# Side-chain chemistry in a minibinder against a death-on-curing protein

How can a small helical protein cover a greasy surface without stranding the polar groups around it? That was the problem posed by this site on the death-on-curing protein from Kineococcus. Its helices displayed leucines, alanines and phenylalanines, with charged side chains and exposed loop backbone close by. Burying hydrocarbon is generally favorable, but a polar group that gives up its water needs another partner.

The target sequence, possibly one domain of the protein, was: MIRPVRYLTVGDLVRFTAIFPDGPYDVRDAGLLALAAERPQLQVLGRDAYPDLPRKAAALLHSIVRTRPLVDGNERTALLAALAMLHLNGTGVAATSARAGLALTRDVAEGTLDDVPEIAARLTRLVERGVSD

The starting minibinder, 94 residues long, was: GAKEYFRELKKLVKKAKKATEKDEIASILFEILEVISELVKSDEVEEDDKDKLPSIRYQLGVHIFLLSMPNPSILELYKILRRLSKVIYKYTGN

Modelled complex:
Amino acid sequence: MIRPVRYLTVGDLVRFTAIFPDGPYDVRDAGLLALAAERPQLQVLGRDAYPDLPRKAAALLHSIVRTRPLVDGNERTALLAALAMLHLNGTGVAATSARAGLALTRDVAEGTLDDVPEIAARLTRLVERGVSD
Amino acid sequence: GAKEYFRELKKLVKKAKKATEKDEIASILFEILEVISELVKSDEVEEDDKDKLPSIRYQLGVHIFLLSMPNPSILELYKILRRLSKVIYKYTGN
């Protein structure tokens, strides 16, 4: 049986900014935040643009990191949002390494990692393997 | 020093395991996040643990969000708290 994917709202993304000690982070551009929240469920020609959960989480992360809808904390919030989306839909996150996850978000921010399928593969490895050391 | 923060974490983990109400659990987890944030700044925390503590922080942060959802996974929370308890034991000896 195929379970419908559950998606994060703009309100969820805003609430995530409050878990960091220097948060909550102010929203710089509410329109960009809304677009990031909607991207995982985008359809093209009646088909999901991001056909599986890892790619949906990767699309969310990519949008927040690249469009920077928050005044600060875009990378931390993007990582948390991706992990929350995975966990919301049944993927355990107890193995996740902060160092590896923030390195992933930095690579996306710098443009050296820009391909959503590749980001999805890195997210999958992050939640399955945890810290590399 | 860091040992005092780890003792506080031990108390908070025990409280979180005993709590049954979602709002109470969330409040305790926020307190845990605050103490972890102080420990990450400490010179007394070994390099091996400097990744574990922020990682646990992210994992608990995800769980705080999911407590607002129907049927949150208590098993996943206890897995995360067990990982934290191992770090606590390393610095407190009990």

Everything said here about binding, structures and outcomes alike, came from computation and was not measured. We will compare each mutant with the template, meaning the best design up to that point, which changed only when a mutant scored above it.

## D51N

We begin in the binder's third helix, where Asp51 became asparagine. The aspartate had hydrogen-bonded to the target's Ser97 and to the backbone of Arg99, while also resting against that arginine.

The mutant underperformed in silico and could not be placed reliably on the target. Asparagine has nearly the same shape but no charge, which suggested that the carboxylate mattered here.

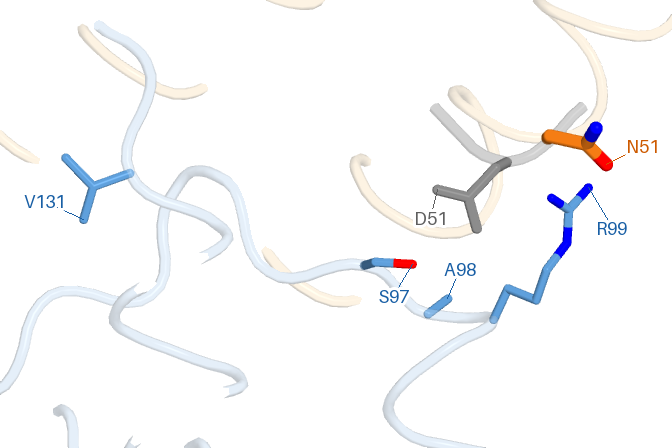
D51N near target Ser97, Ala98 and Arg99, with the old side chain in gray, the new one in orange and target residues in blue. The close-ups each come from a single predicted structure, whose polar contacts are dashed; some don't hold up in repeat predictions, and the text doesn't count them.

## F65I

Farther along that helix, isoleucine replaced Phe65, whose ring had lain against the target's Leu8, Asp12, Phe16 and Ala84.

Predicted affinity decreased, and no dependable binding arrangement emerged. Both side chains are hydrophobic, so the likely issue was shape: a shorter, branched residue may not span the patch that the ring covered.

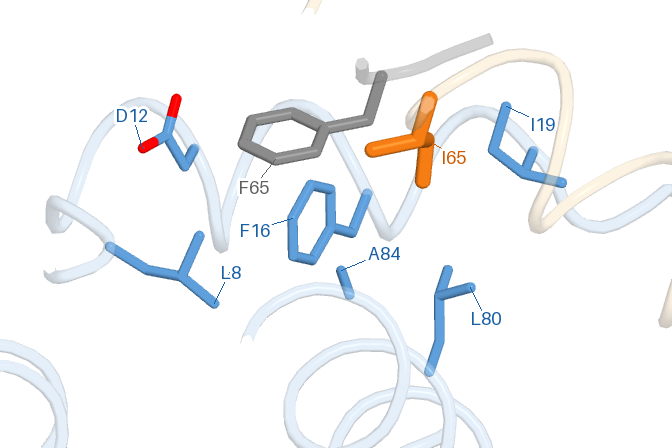
F65I among target residues including Leu8, Asp12, Phe16 and Ala84.

## P70S

This substitution put serine in place of Pro70, a binder loop residue with no consistent target contact.

The mutant scored level with the template and was not kept. Ser70 only grazed the target's Arg6 and Leu88. Next door, binder Met69 gained a backbone hydrogen bond to target Arg6 and contacts with Leu8 and Asp12, without net benefit.

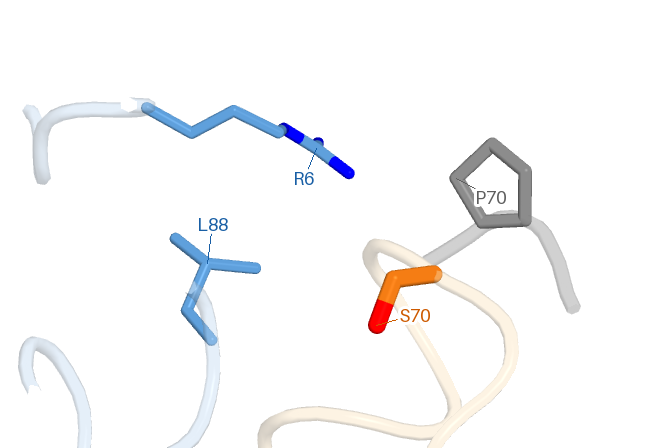
P70S beside target Arg6 and Leu88.

## D51I

Here isoleucine replaced binder Asp51, the hydrogen-bonding partner of the target's Ser97 and Arg99.

Predicted affinity decreased sharply, and the binder's position became uncertain. A hydrocarbon side chain cannot accept hydrogen bonds, so it probably left this polar part of the target unsatisfied.

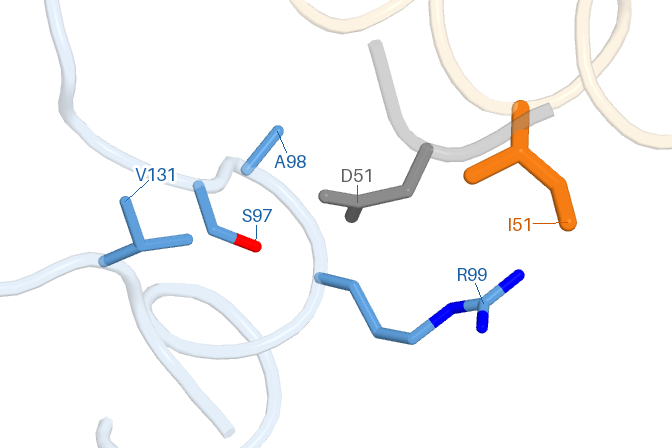
D51I with target Ser97, Ala98, Arg99 and Val131.

## Y58N

Now consider binder Tyr58, in the third helix, which was changed to asparagine. Its ring had nestled among the target's Phe20, Leu79, Leu80, Leu83, Ala98 and Leu102.

Predicted affinity was essentially unchanged, and the template stayed. Asn58 touched only target Leu80. Binder Gln59 and Arg83 gained contact with target Ala95, while binder Ser55 and Gln59 each lost a hydrogen bond to the target backbone. The contacts did not explain why so much packing was dispensable.

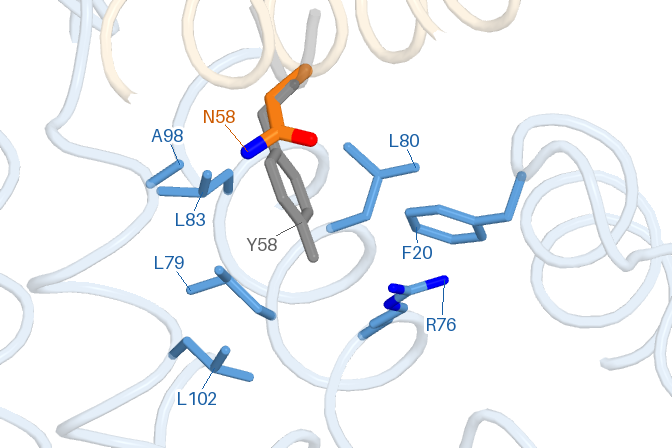
Y58N amid target residues including Phe20, Leu79, Leu80 and Leu83.

## M69E

In the binder's loop, Met69, which had leaned on target Leu88, became glutamate.

This mutant performed about as well as the template in silico and was set aside. Glu69 kept the leucine contact and formed a salt bridge with target Arg6, but binder Ser55 lost its hydrogen bond to the backbone of target Thr96. Perhaps the new ion pair merely repaid the cost of shedding water.

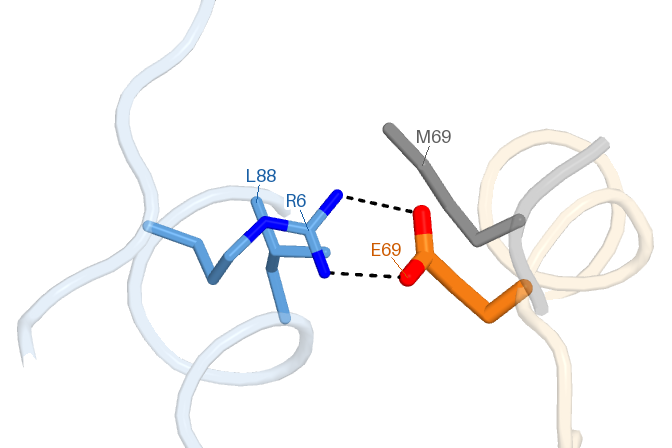
M69E next to target Arg6 and Leu88.

## D51L

Leucine was then placed at binder position 51, where aspartate had engaged target Ser97 and the Arg99 backbone.

The mutant scored far below the template, with no trustworthy model of the complex. Leucine suits helices better than isoleucine does, so the shared outcome pointed toward lost polar interactions more than toward a disturbed helix.

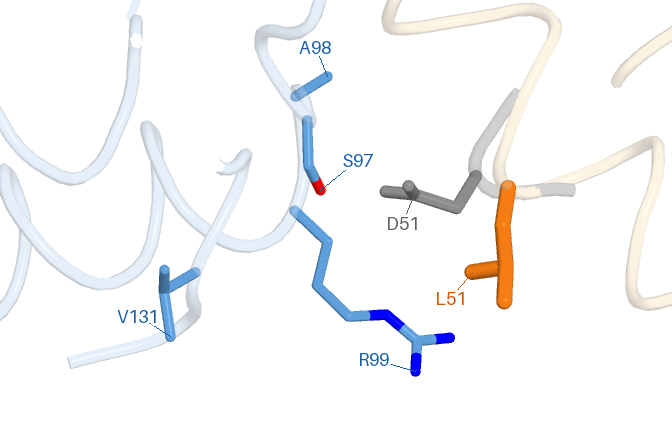
D51L near target Ser97, Ala98, Arg99 and Val131.

## Q59M and G61D

Two substitutions came together in the binder's third helix. Gln59 had touched target Ala94 and hydrogen-bonded to the backbone there and at Thr96. Gly61 had lightly brushed target Ile19 and Leu80.

The pair underperformed in silico, leaving the binding geometry unresolved. Methionine removed an amide, and aspartate brought bulk and charge near hydrophobic residues. Either could have been responsible.

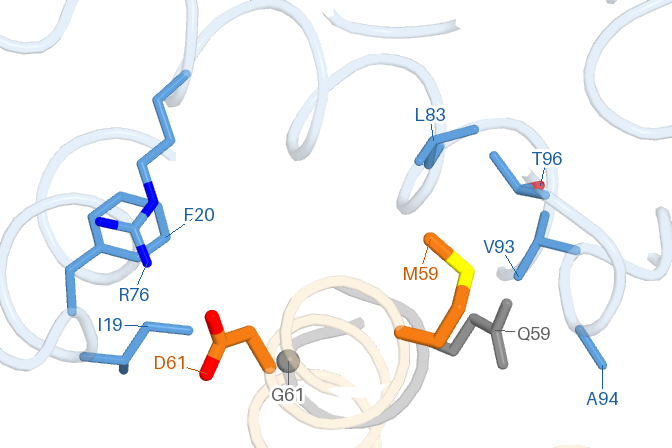
Q59M and G61D with target residues including Ile19, Val93, Ala94 and Thr96.

## Y58H and V62I

This mutant changed binder Tyr58, in its leucine-rich surroundings, to histidine, and Val62 to isoleucine. The valine, one turn along, had fitted against target Leu80, Leu83, Ala84, His87 and Val93.

Predicted affinity decreased greatly, and no reliable complex was obtained. Since asparagine had been tolerated at position 58, crowding at 62 was plausible, but histidine could have carried its own penalty.

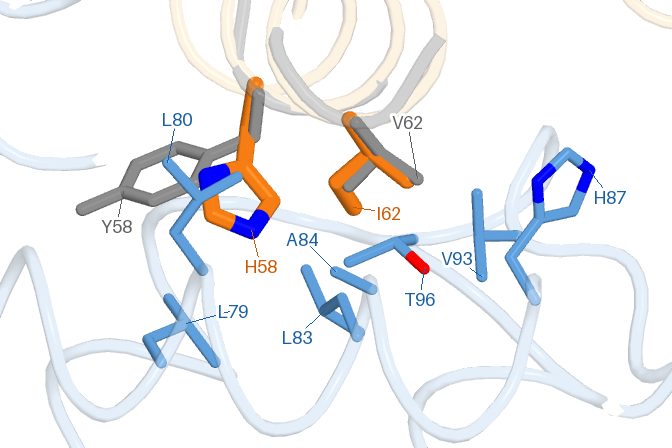
Y58H and V62I laid onto the template's pose, near target Leu80, Leu83, Ala84 and His87.

## H63Y

Tyrosine replaced His63, a residue of the binder's third helix that had made only glancing contact with target His87.

The mutant scored far above the template and took its place. Yet Tyr63 had no persistent contact with the target. Elsewhere, binder Leu33 reached target Ile19, binder Tyr58 hydrogen-bonded to the backbone of target Arg76, and binder Gln59 met target Ala95, while Ser55 and Gln59 of the binder lost other contacts. The effect may have been indirect, perhaps through the packing of the binder's own helices.

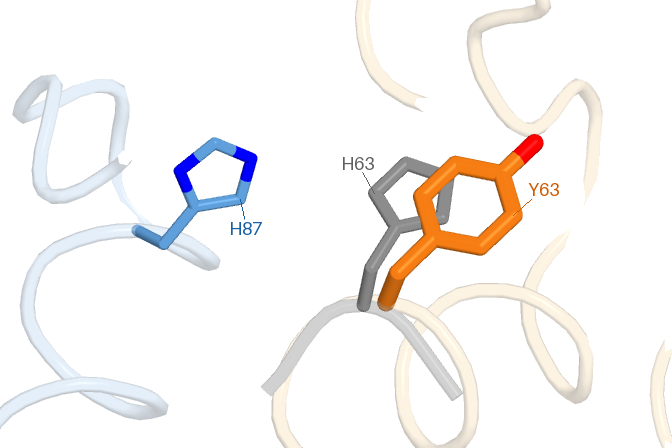
H63Y beside target His87.

## D51F

On the template now carrying Tyr63, phenylalanine replaced Asp51, which still hydrogen-bonded to target Ser97 and Arg99.

In silico, this mutant underperformed by a wide margin, and its placement was uncertain. An amide, two aliphatic side chains and a ring had all fallen short, consistent with a preference for a small anion beside the target's arginine.

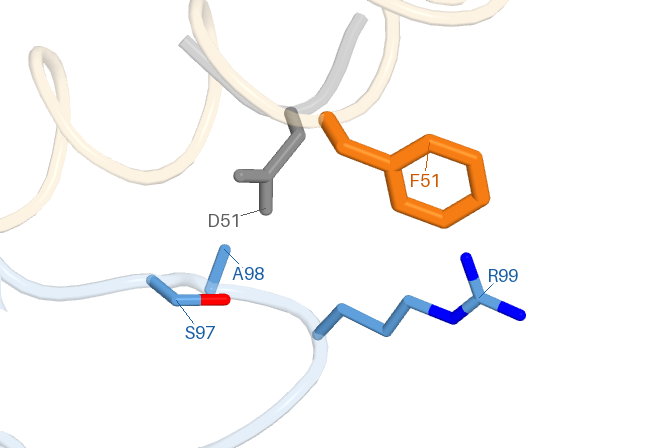
D51F with target Ser97, Ala98 and Arg99.

## R57P

Binder Arg57, in the third helix, became proline. In this template the arginine had just skimmed target Ile19 and Pro21.

Predicted affinity decreased. Pro57 kept only faint contact with target Ile19. Binder Ser55 and Arg83 gained hydrogen bonds to the target backbone, while binder Tyr58 lost its own and Gln59 parted from target Ala95. Proline lacks a backbone amide hydrogen and may have distorted the helix.

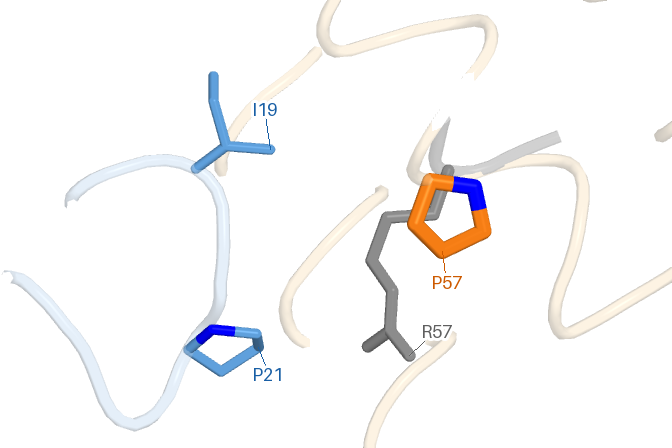
R57P near target Ile19 and Pro21.

## Q59I and L66T

Both substitutions lay in the binder's third helix. Gln59 had rested on target Ala94 and Ala95, and Leu66 on target His87 and Leu88.

The mutant roughly tied with the template in silico and was not carried forward. Ile59 contacted target Val93, Ala94 and Thr96, while Thr66 kept the leucine's partners and added a hydrogen bond to His87. Binder Ser55 and Arg57 gained contacts, but binder Phe30 and Leu33 left target Ile19, and binder Asp51 lost its bond to target Ser97. Gains and losses may have cancelled.

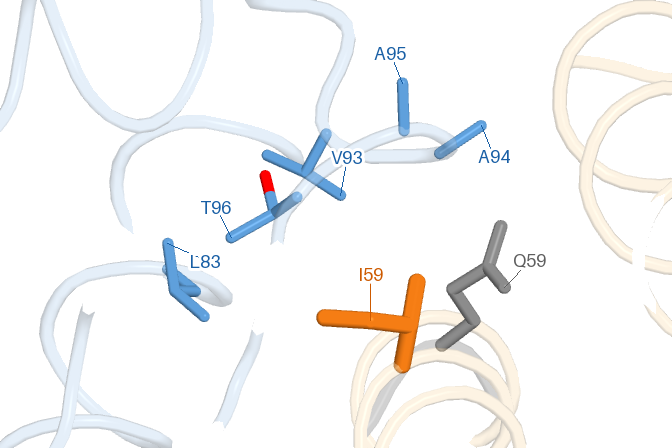
Q59I with target Leu83 and the stretch from Val93 to Thr96.

## Y58E and R83F

Binder Tyr58 became glutamate, and Arg83, in the fourth helix, became phenylalanine. The tyrosine had contacted target Phe20, Leu79, Leu80, Leu83 and Ala98 and bonded to the Arg76 backbone. The binder's arginine had touched target Ala95.

A large decrease in predicted affinity followed, with no convincing bound arrangement. Burying a carboxylate among leucines would be costly, although a contribution from Phe83 could not be excluded.

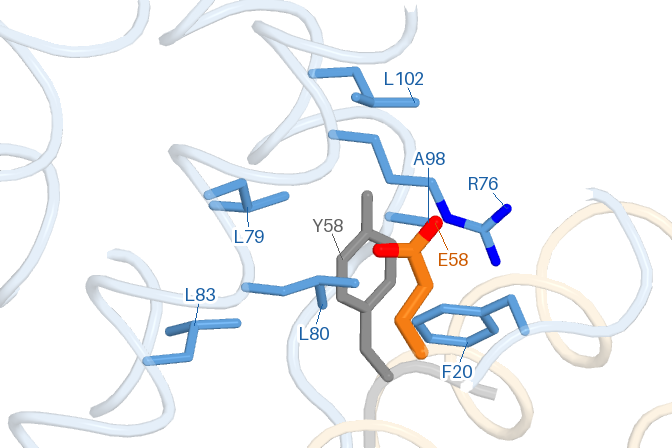
Y58E among target residues including Phe20, Arg76, Leu79, Leu80 and Leu83.

## S37L

Turning to the binder's second helix, leucine replaced Ser37, which had sat against target Pro21.

The mutant scored far below the template. Leu37 still touched that proline. Binder Gln59 and Glu76 gained contacts with target Val93, and binder Arg83 paired with target Asp133, but binder Tyr58 lost its bond to the target's Arg76 backbone. The extra bulk may have shifted the binder, though the contacts hardly explained so large a loss.

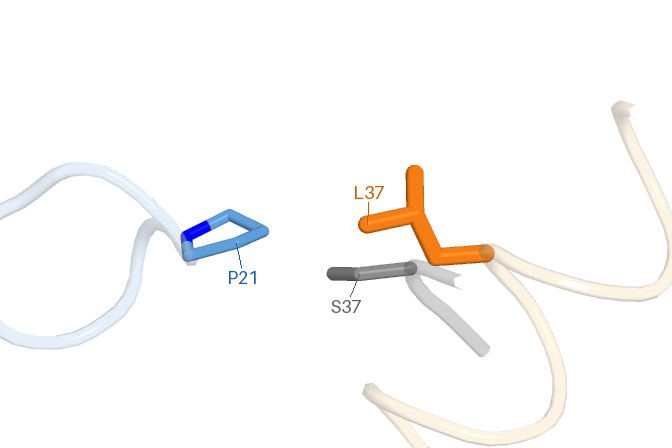
S37L beside target Pro21.

## P54L

Leucine took the place of Pro54, which sat in the binder's third helix and scarcely reached target Ala98.

Predicted affinity increased, and this mutant became the template. Leu54 touched Ala98 just as lightly, but binder Asp48 gained a salt bridge with target Arg99. Removing proline may have made the helix more regular and positioned that aspartate better.

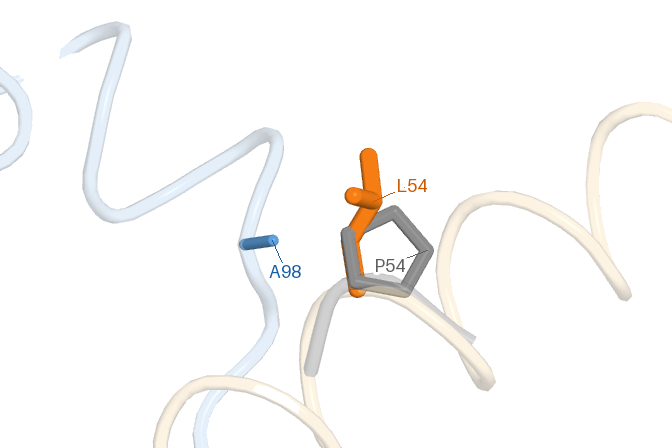
P54L next to target Ala98.

## F30L

In the binder's second helix, Phe30 was changed to leucine. Its ring had rested against target Ile19.

The mutant underperformed in silico. Leu30 made no lasting target contact, and nothing was gained elsewhere, so the smaller side chain probably lacked the necessary reach.

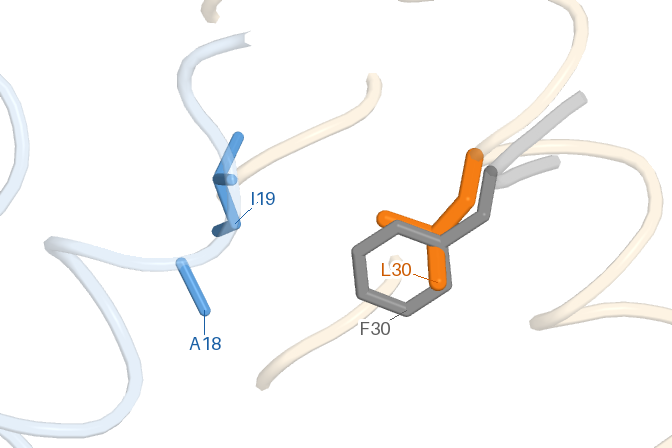
F30L near target Ala18 and Ile19.

## R57F and M69K

Binder Arg57 became phenylalanine, and loop residue Met69 became lysine. In this template the arginine had lain against target Ile19, close to the like charge of target Arg76. The methionine had touched target Leu88.

The pair outperformed the template in silico and was kept. Phe57 spread across target Ile19, Phe20 and Pro21, and Lys69 retained the leucine contact. Binder Leu54 and Ile64 now pressed on target Ala98 and Ile19 respectively, contacts that binder Tyr58 and Leu33 gave up. Trading repulsion for aromatic packing was a plausible reason, but neither substitution was tested alone.

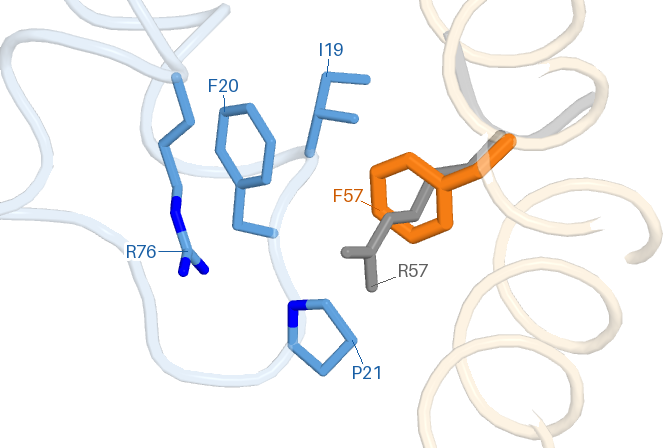
R57F with target Ile19, Phe20, Pro21 and Arg76.

## P54L, R57F, H63Y and M69K together

The best design overall carried these four substitutions. It scored far above the start, and its interface was predicted with confidence.

Its sequence was: GAKEYFRELKKLVKKAKKATEKDEIASILFEILEVISELVKSDEVEEDDKDKLLSIFYQLGVYIFLLSKPNPSILELYKILRRLSKVIYKYTGN

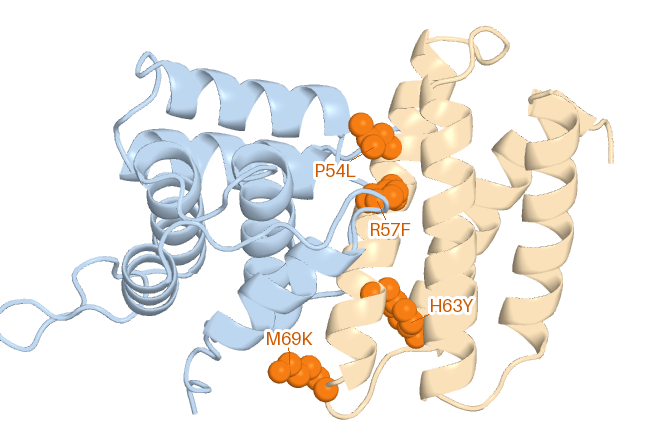
The final complex, with the target in pale blue, the binder in pale orange and side chains that differ from the start as orange spheres.

So what did this target want? The predictions favored a binder whose third helix carried most of the interface, with aspartate at 51 facing target Arg99 and hydrophobic side chains farther along. Phenylalanine was preferred to the aliphatic residue tried at binder position 65, and likewise at 30 in the second helix. Binder Tyr58, Gln59, Val62 and Leu66 covered the middle of the site, although asparagine at 58, or isoleucine at 59 together with threonine at 66, did about as well.

The predictions also favored binder Tyr63 and Leu54, which made little direct contact, and Phe57 in combination with Lys69. They disfavored every uncharged residue tried at 51, proline at 54 or 57, and leucine's bulk at 37. Less certainly, because those substitutions came in pairs, they argued against enlarging binder Val62 or placing acids at 58 and 61, beside the target's hydrophobic surface.